The target is the medium/long-chain acyl-CoA thioesterase YigI from Alphaproteobacteria.

Target sequence: MLADFKPRNPDYDHVVRDSFARQPYMADIGAWIDRLEPGLCELALERRPGLTQQHGFFHGGLVSALTDSAAGYACYSLYPPDSTVLTTEFKVNFLNPAQGTRLRARAQVVKAGKTLFVCQADAYAEESGERRHCLTGLFTMMCLTGKSDQVNFGRDVVST

Starting minibinder sequence: SDDEDEEELRVLQQLLARLRNANLSEAQLARLRAIIAQVESQAKESGGGKPKPVYFMIFIDGEYIYVVLKRERHQRRLVEELKEILKDAEDDDQ

Computed backbone of the complex, before any changes:
């Protein structure tokens, strides 16, 4: 069932974790990589009021963004060196209200092309051992070879 | 190298000092918990083998700070110190 993907970059783990950590948006929403394997990425974050909609559920935009990022890094783990990732499109369905104290997105690559990758991804709201499947979708990611992922976009980030 | 290890420790010490001196918002406290979860998840994934570098970004004092900790002992100290900062913040809310 699961494809046994091989990374095109033996340093994929470092490359993905570095790229993820450089996203201010992921830092602002408090996301972390909970699992990373070639062609698979799980991201998680903890609930706080600033991440919820008017009924106290995780905001649908937040759920979509976390899942999109998980899909991007699942694909990015299979990219050759000196490349970066962009989302070209995705379609999602919200399945259940995102009620919980932790949000988790799990993405698995379905097709690893030369330029276009297709990833299936799901999101779950978790609380006290319970899990609600709140989103499923297909994500299409573009592999941009010869483009550095570490392009400096200005003065907003201080590196150590 | 020894130079990289000394710089890494200096960065960690500076970060921790900034966190202890700041009036941390609820969002910043949540970020500390996420960093702890990240490091603990990564340690579990390694299964006691050689630890992988920890990469994270944190917003403090009006800026985003990107940090890399390659040494296991620095990663452990980060987690321990962050847990103390969180505990102190909870006690102060009472």
């Amino acid at each position: 069932m699961l494809a046994d993907f091989k990374p095109r970059n033996p340093d994929y783990d470092h490359v993905v974790r570095d790229s993820f950590a450089r996203q201010p948006y992921m830092a602002d929403i408090g996301a972390w990589i909970d699992r990373l394997e070639p062609g698979l990425c799980e991201l998680a974050l903890e609930r706080r009021p600033g991440l919820t909609q008017q009924h106290g559920f995780f905001h649908g935009g937040l759920v979509s963004a976390l899942t999109d990022s998980a899909a991007g890094y699942a694909c990015y783990s299979l990219y050759p060196p000196d490349s970066t990732v962009l989302t070209t499109e995705f379609k999602v369905n919200f399945l259940n209200p995102a009620q919980g104290t932790r949000l988790r997105a799990r993405a698995q690559v379905v097709k690893a092309g030369k330029t276009l990758f297709v990833c299936q991804a799901d999101a779950y709201a978790e609380e006290s051992g319970e899990r609600r499947h709140c989103l499923t979708g297909l994500f299409t990611m573009m592999c941009l070879t010869g483009k550095s992922d570490q392009v400096n976009f200005g003065r907003d980030v201080v590196s150590t | 190298s020894d130079d990289e290890d000394e710089e890494e420790l200096r960065v960690l010490q500076q970060l921790l000092a900034r966190l202890r001196n700041a009036n941390l918002s609820e969002a910043q406290l949540a970020r500390l918990r996420a960093i702890i979860a990240q490091v603990e998840s990564q340690a579990k994934e390694s299964g006691g083998g050689k630890p992988k570098p920890v990469y994270f970004m944190i917003f403090i004092d009006g800026e985003y700070i990107y940090v890399v900790l390659k040494r296991e002992r620095h990663q452990r100290r980060l987690v321990e110190e962050l847990k103390e900062i969180l505990k102190d913040a909870e006690d102060d809310d009472q």

Every structure and every effect on binding described here was predicted by computation, not measured.

## Step 1: K52Y/Y64M

The binder's Lys52, in a loop, formed a salt bridge with target Asp13 and lay near the like-charged target Arg17. Tyr64, on the binder's second strand, packed against the target's Pro24 and Asp28 and hydrogen-bonded to that aspartate.

With both replaced, the modelled interaction got much weaker, and the binder could no longer be placed reliably. Tyrosine cannot form a salt bridge and methionine lacks a hydroxyl, so either loss may have mattered. The starting sequence remained the best design so far.

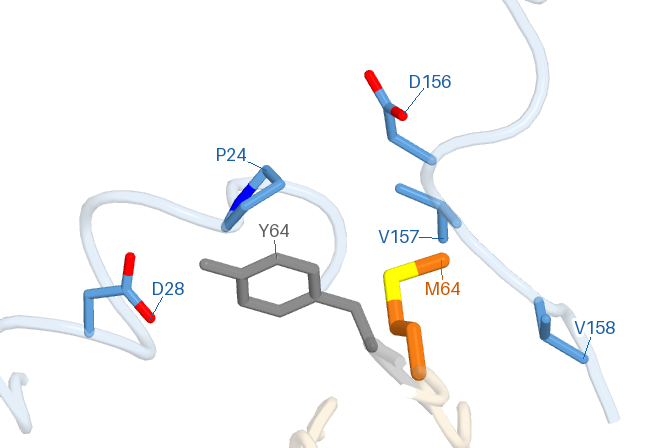
Y64M, laid onto the earlier pose, with target Pro24, Asp28 and Val158; the old side chain is gray, the new one orange and target residues blue. Throughout, dashed lines are the polar contacts of just the one model drawn; some don't hold up in repeat predictions, and the text doesn't count them.

## Step 2: R31L/E63I

Arg31, on the binder's second helix, lay against target Ala27 and hydrogen-bonded to the backbone of target Ala31. Glu63, on the second strand, only grazed target Val158.

The modelled interaction stayed about the same, and neither mutation was kept. The binder shifted, bringing Leu31 against target Trp32, while Ile63 remained peripheral. Its Ala27 and Ala30 found new packing, but its Arg33 lost a salt bridge to target Glu46. The gains and losses may have cancelled.

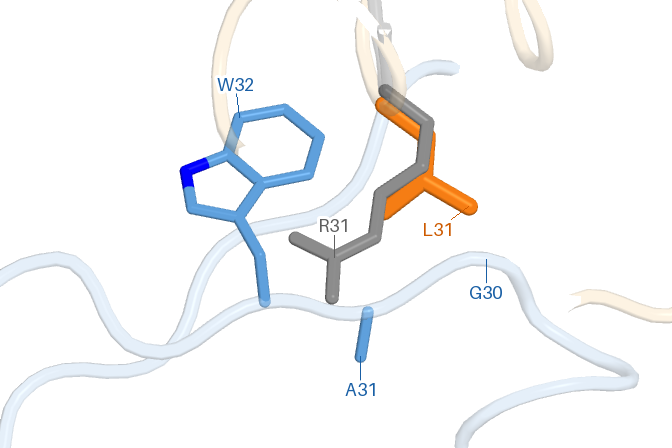
R31L, with the old binder laid onto the new pose, beside target Gly30, Ala31 and Trp32.

## Step 3: Q42E/I65L/V68H

Gln42, on the second helix, rested against target Arg17. Ile65 and Val68, on the second strand, brushed the target's C-terminal end.

This combination was computed to be unfavorable and was dropped. No dependable pose emerged, so no new contacts could be read. A glutamate near an arginine looks attractive, but the accompanying mutations may have disturbed the binder's strand.

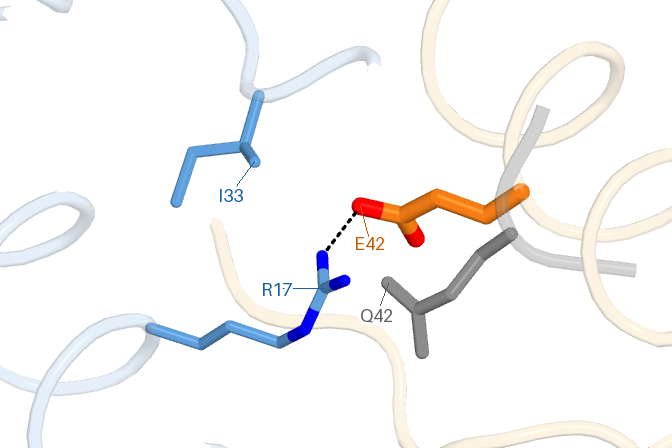
Q42E with target Arg17 and Ile33.

## Step 4: A37H/E45Q

Both positions lay on the second helix. Ala37 packed against target Trp32, while Glu45 made a salt bridge with target Arg17 and a hydrogen bond to the backbone of target Leu36.

The modelled interaction got stronger, making this the best design so far. His37 kept the tryptophan contact and added hydrogen bonds to the target's Glu46 and Arg102. Gln45 hydrogen-bonded to both former partners and packed on target Arg35, and the binder's Lys52 no longer sat close to target Arg17. Histidine can donate and accept hydrogen bonds while neutral, which plausibly suited a site with both charges, although the two mutations were not tested separately.

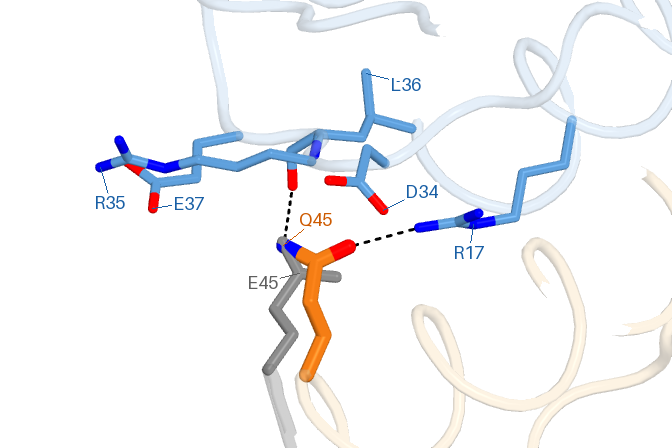
E45Q with target Arg17, Arg35 and Leu36.

## Step 5: E8Q/Y66W

Glu8, on the first helix, touched target Thr160. Tyr66, on the second strand, packed against the target's Ala21 and Arg22 and hydrogen-bonded to its Asp18.

The pair weakened the modelled interaction and was set aside. Gln8 had no lasting contact. Trp66 packed against all three of the tyrosine's partners but made no hydrogen bond, and the binder's Arg31 and Gln45 each lost one too. A larger ring may have been poor compensation for a well-placed hydroxyl.

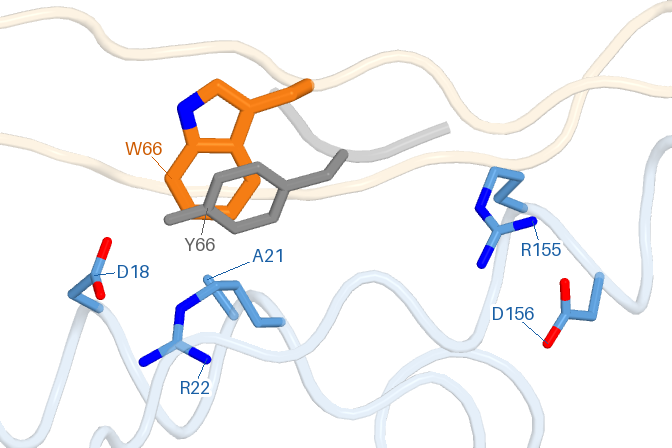
Y66W with target Asp18, Ala21 and Arg22.

## Step 6: H37K/E63D

The binder's His37 sat on target Trp32, linking the target's Glu46 and Arg102. Its Glu63 barely reached target Arg155.

These mutations were computed to be strongly unfavorable and were discarded. Lys37 still touched the tryptophan, but lost both hydrogen bonds and put a positive charge near Arg102. The salt bridge from binder Arg33 to target Glu46 also disappeared, and Asp63 made no steady contact. Charge repulsion at position 37 probably contributed.

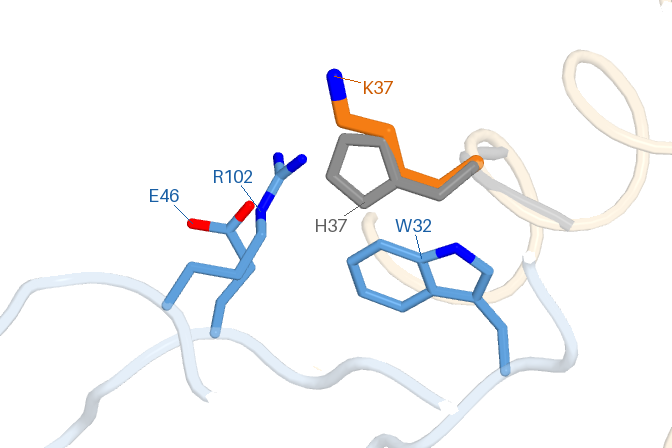
H37K with target Trp32, Glu46 and Arg102.

## Step 7: H37I/R71S

His37, with its ring contact and two hydrogen bonds, was changed together with Arg71, a binder loop residue with no regular target partner.

The modelled interaction got weaker, so His37 and Arg71 stayed. Ile37 retained only the packing on target Trp32, and Ser71 found no partner. Further along the helix, the binder's Ser41 and Gln42 lost contacts. Covering the tryptophan without serving its polar neighbors was apparently insufficient.

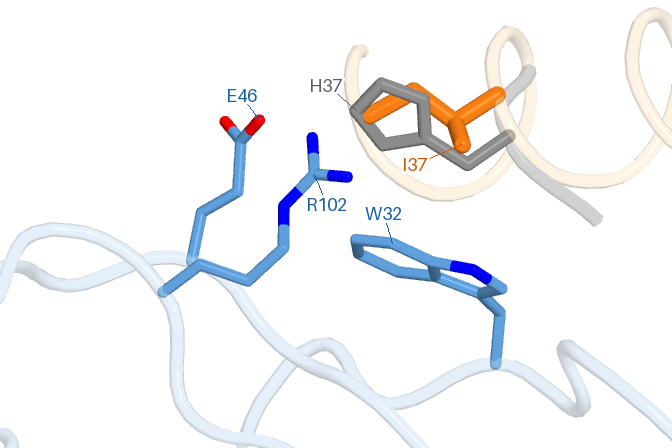
H37I with target Trp32, Glu46 and Arg102.

## Step 8: H37R/V68L/D88A

Here the binder's His37, between target Glu46 and Arg102, became arginine. Val68 had been just touching target Val158, and Asp88, on the third helix, had no steady contact.

The result was computed to be unfavorable and was not carried forward. Arg37 packed on target Trp32 and formed a salt bridge with Glu46, but, like lysine, brought positive charge near Arg102. Leu68 and Ala88 did not engage the target. The salt bridge may have been outweighed by repulsion and the loss of histidine's hydrogen bonds.

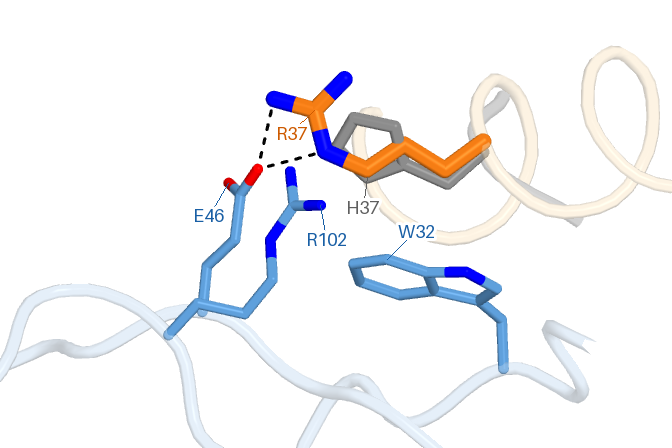
H37R with target Trp32, Glu46 and Arg102.

## Step 9: E8Q/Q42L/Y64N

The binder's Glu8 and Gln42 lay against target Thr160 and Arg17, respectively. Its Tyr64 covered target Pro24 and hydrogen-bonded to target Asp28.

A large weakening of the modelled interaction followed, and all three mutations were dropped. Gln8 lost its contact, while Leu42 kept the packing on Arg17. Asn64 hydrogen-bonded to target Asp156 instead of engaging Pro24 and Asp28. Asparagine was probably too short to replace the tyrosine, though it need not explain the whole loss.

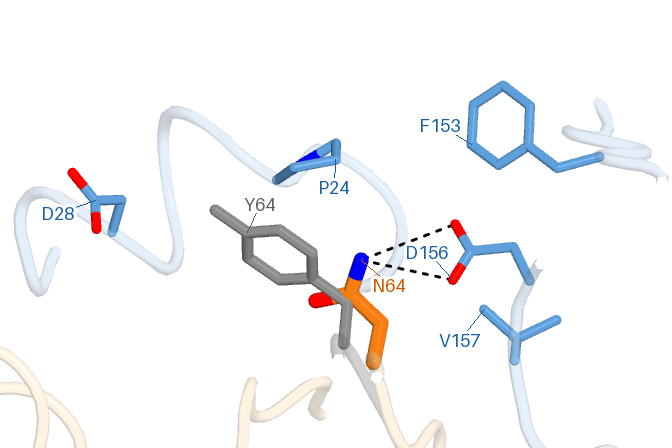
Y64N with target Pro24, Asp28 and Asp156.

## Step 10: A34G/E63G

Ala34, on the second helix, fitted against the target's Gly30 and Trp32. The binder's Glu63 skimmed target Arg155.

Introducing two glycines was computed to be unfavorable, and both were discarded. Gly34 hardly touched the alanine's partners, and Gly63 only brushed target Asp156. Lost packing could have contributed, as could glycine's tendency to loosen helices and strands.

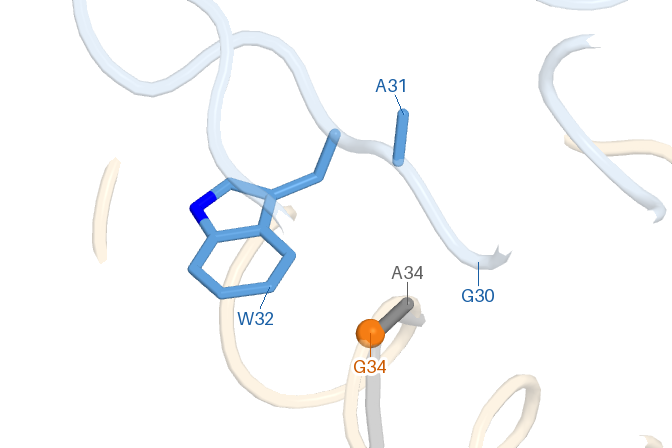
A34G with target Gly30, Ala31 and Trp32.

## Step 11: E4R/Q42R/Y64F

Glu4, on the first helix, had no steady contact. The binder's Gln42 touched target Arg17, and its Tyr64 engaged target Pro24 and Asp28.

The modelled interaction became far weaker, leaving the best design so far unchanged. Arg4 found no partner. Arg42 formed a salt bridge with target Asp13 but crowded the like-charged Arg17, and the binder's Lys52 lost its own bridge to Asp13. Phe64 kept Pro24 but lost Asp28. All three replacements of Tyr64 had now accompanied large predicted losses, suggesting that its hydroxyl mattered, although none was tested alone.

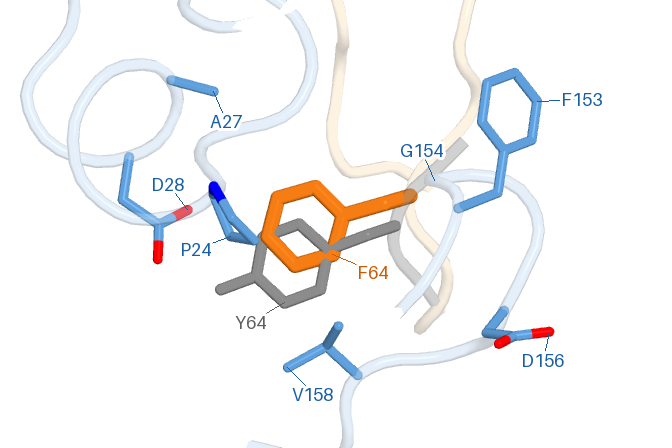
Y64F with target Pro24, Ala27 and Asp28.

## Step 12: E26L/A34G

On the second helix, Glu26 grazed target Arg48, and Ala34 packed against target Gly30 and Trp32.

This pair was computed to be roughly neutral and was not adopted. Leu26 and Gly34 touched those same residues only lightly. Since A34G was tolerated here, the loss in step 10 may have owed more to E63G, unless Leu26 compensated in a way the contacts did not reveal.

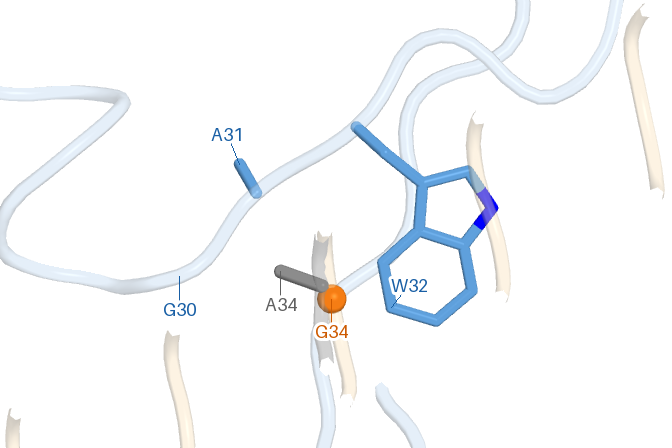
A34G beside target Gly30, Ala31 and Trp32.

## Step 13: S41A/V67M

Ser41, on the second helix, hydrogen-bonded to both the side chain and the backbone of target Asp34. Val67, on the second strand, scarcely touched target Val158.

The mutations were computed to be favorable, and both entered the best design so far. Ala41 gave up the hydrogen bonds but still packed on Asp34, while Met67 brushed target Thr160. The binder's Tyr66 gained packing against target Phe153 and Ser159, plus a backbone hydrogen bond with Thr160. Alanine's preference for helices or better seating of the target's tail could explain the gain.

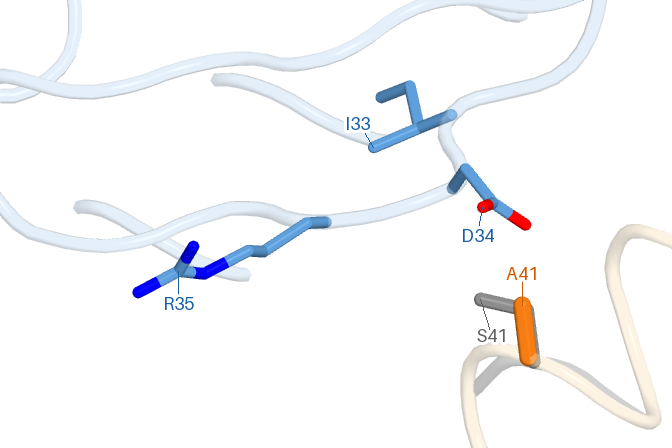
S41A with target Ile33, Asp34 and Arg35.

## Step 14: A34L/H37Y

The binder's Ala34 and His37, one helical turn apart, shared target Trp32. Ala34 also touched target Gly30, and His37 bonded to target Glu46 and Arg102.

Enlarging both made the modelled interaction much weaker, and the pair was rejected. Leu34 kept the alanine's partners, but Tyr37 had no stable contact. The binder's Arg31 lost its hydrogen bond and Arg33 its salt bridge. The extra bulk may have kept the helix from settling against the target.

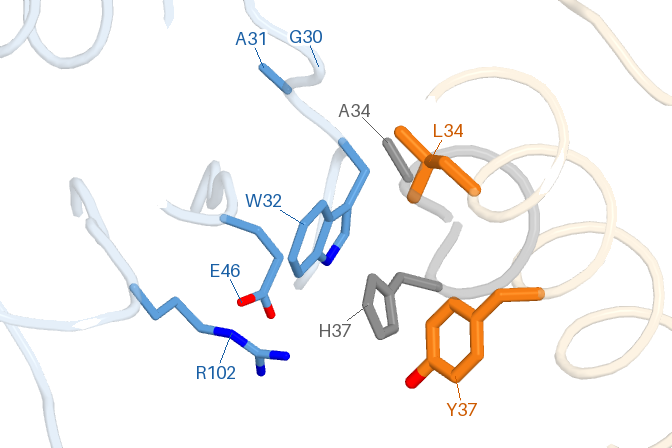
A34L/H37Y with target Gly30, Trp32, Glu46 and Arg102.

## Step 15: F59K/D92A

Neither Phe59, on the first strand, nor Asp92, near the binder's C-terminus, had a steady target contact.

Little changed in the modelled interaction, and the mutations were left behind. Lys59 just reached target Asp28 without forming a salt bridge, and Ala92 had no partner. Both positions seemed too peripheral to matter much.

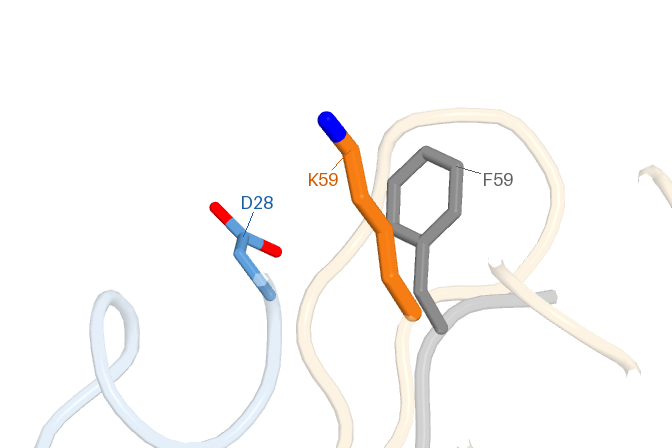
F59K with target Asp28.

## Step 16: R31N/F59K/E80R

The binder's Arg31 touched target Ala27 and hydrogen-bonded to the backbone of target Ala31. Phe59 and the third-helix residue Glu80 had no consistent partners.

The modelled interaction got stronger, and this became the best design so far. Asn31 kept only the packing on Ala27, Lys59 again grazed target Asp28, and Arg80 made no steady contact. The binder's Gln38 gained a hydrogen bond to the backbone of target Ile33, while His37 lost its bond to target Arg102. F59K had done little in step 15, hinting at a role for the other mutations, but the contacts offered no clear explanation.

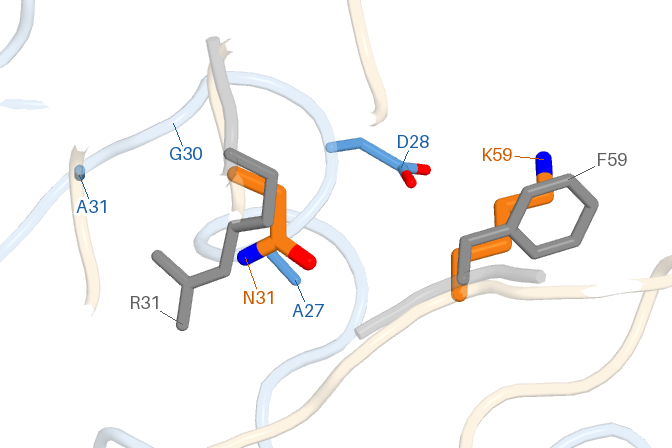
R31N/F59K with target Ala27, Asp28 and Ala31.

## Step 17: A27V/P51A

The binder's Ala27, on the second helix, lightly touched target Asp28 and Arg48. Pro51, in a loop, had no lasting contact.

The computed effect was about neutral, so neither mutation was retained. Val27 packed against Asp28 and Ala51 had no partner, while the binder's Asn31 lost its contact with target Ala27. Packing seemed to have been redistributed with little net benefit.

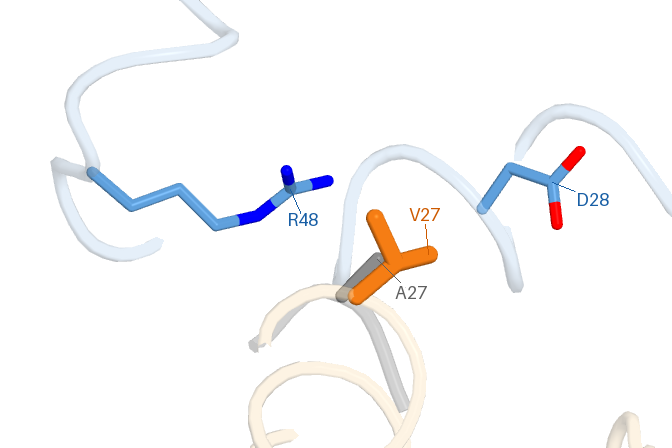
A27V with target Asp28 and Arg48.

## The best design and what the target favors

The best design overall came from step 16 and carried R31N/A37H/S41A/E45Q/F59K/V67M/E80R. Its modelled interaction was far stronger than that of the start, and its interface was predicted with confidence.

Final sequence: SDDEDEEELRVLQQLLARLRNANLSEAQLANLRAIIHQVEAQAKQSGGGKPKPVYFMIKIDGEYIYMVLKRERHQRRLVRELKEILKDAEDDDQ

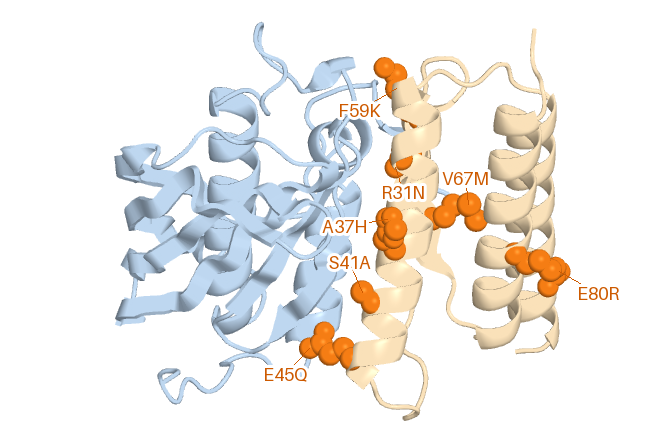
The final complex, with the target pale blue, the binder pale orange and side chains that differ from the start shown as orange spheres.

The predictions favored a binder that laid a helix across target Trp32 and neighboring residues. At binder position 37, histidine did best, packing on the tryptophan and hydrogen-bonding to target Glu46, to which the binder's Arg33 also made a salt bridge. Small side chains suited binder positions 34 and 41, and the glutamines at 38 and 45 reached the target's backbone.

The binder's strands carried the rest of the core interface. Tyr64 and Tyr66 combined ring packing with hydrogen bonds to target Asp28 and Asp18, while their backbone paired with the target's tail. The binder's Tyr55, against target His14, Arg17 and Asp18, and Met57, against target Arg22, Pro24 and Ala27, were never varied. Its Lys52 supplied a salt bridge to target Asp13.

With the caution that mutations were always tested in groups, the predictions argued against replacing Tyr64 or Tyr66, enlarging binder positions 34 and 37 together, or adding positive charge near target Arg102 or Arg17, even in exchange for a new salt bridge.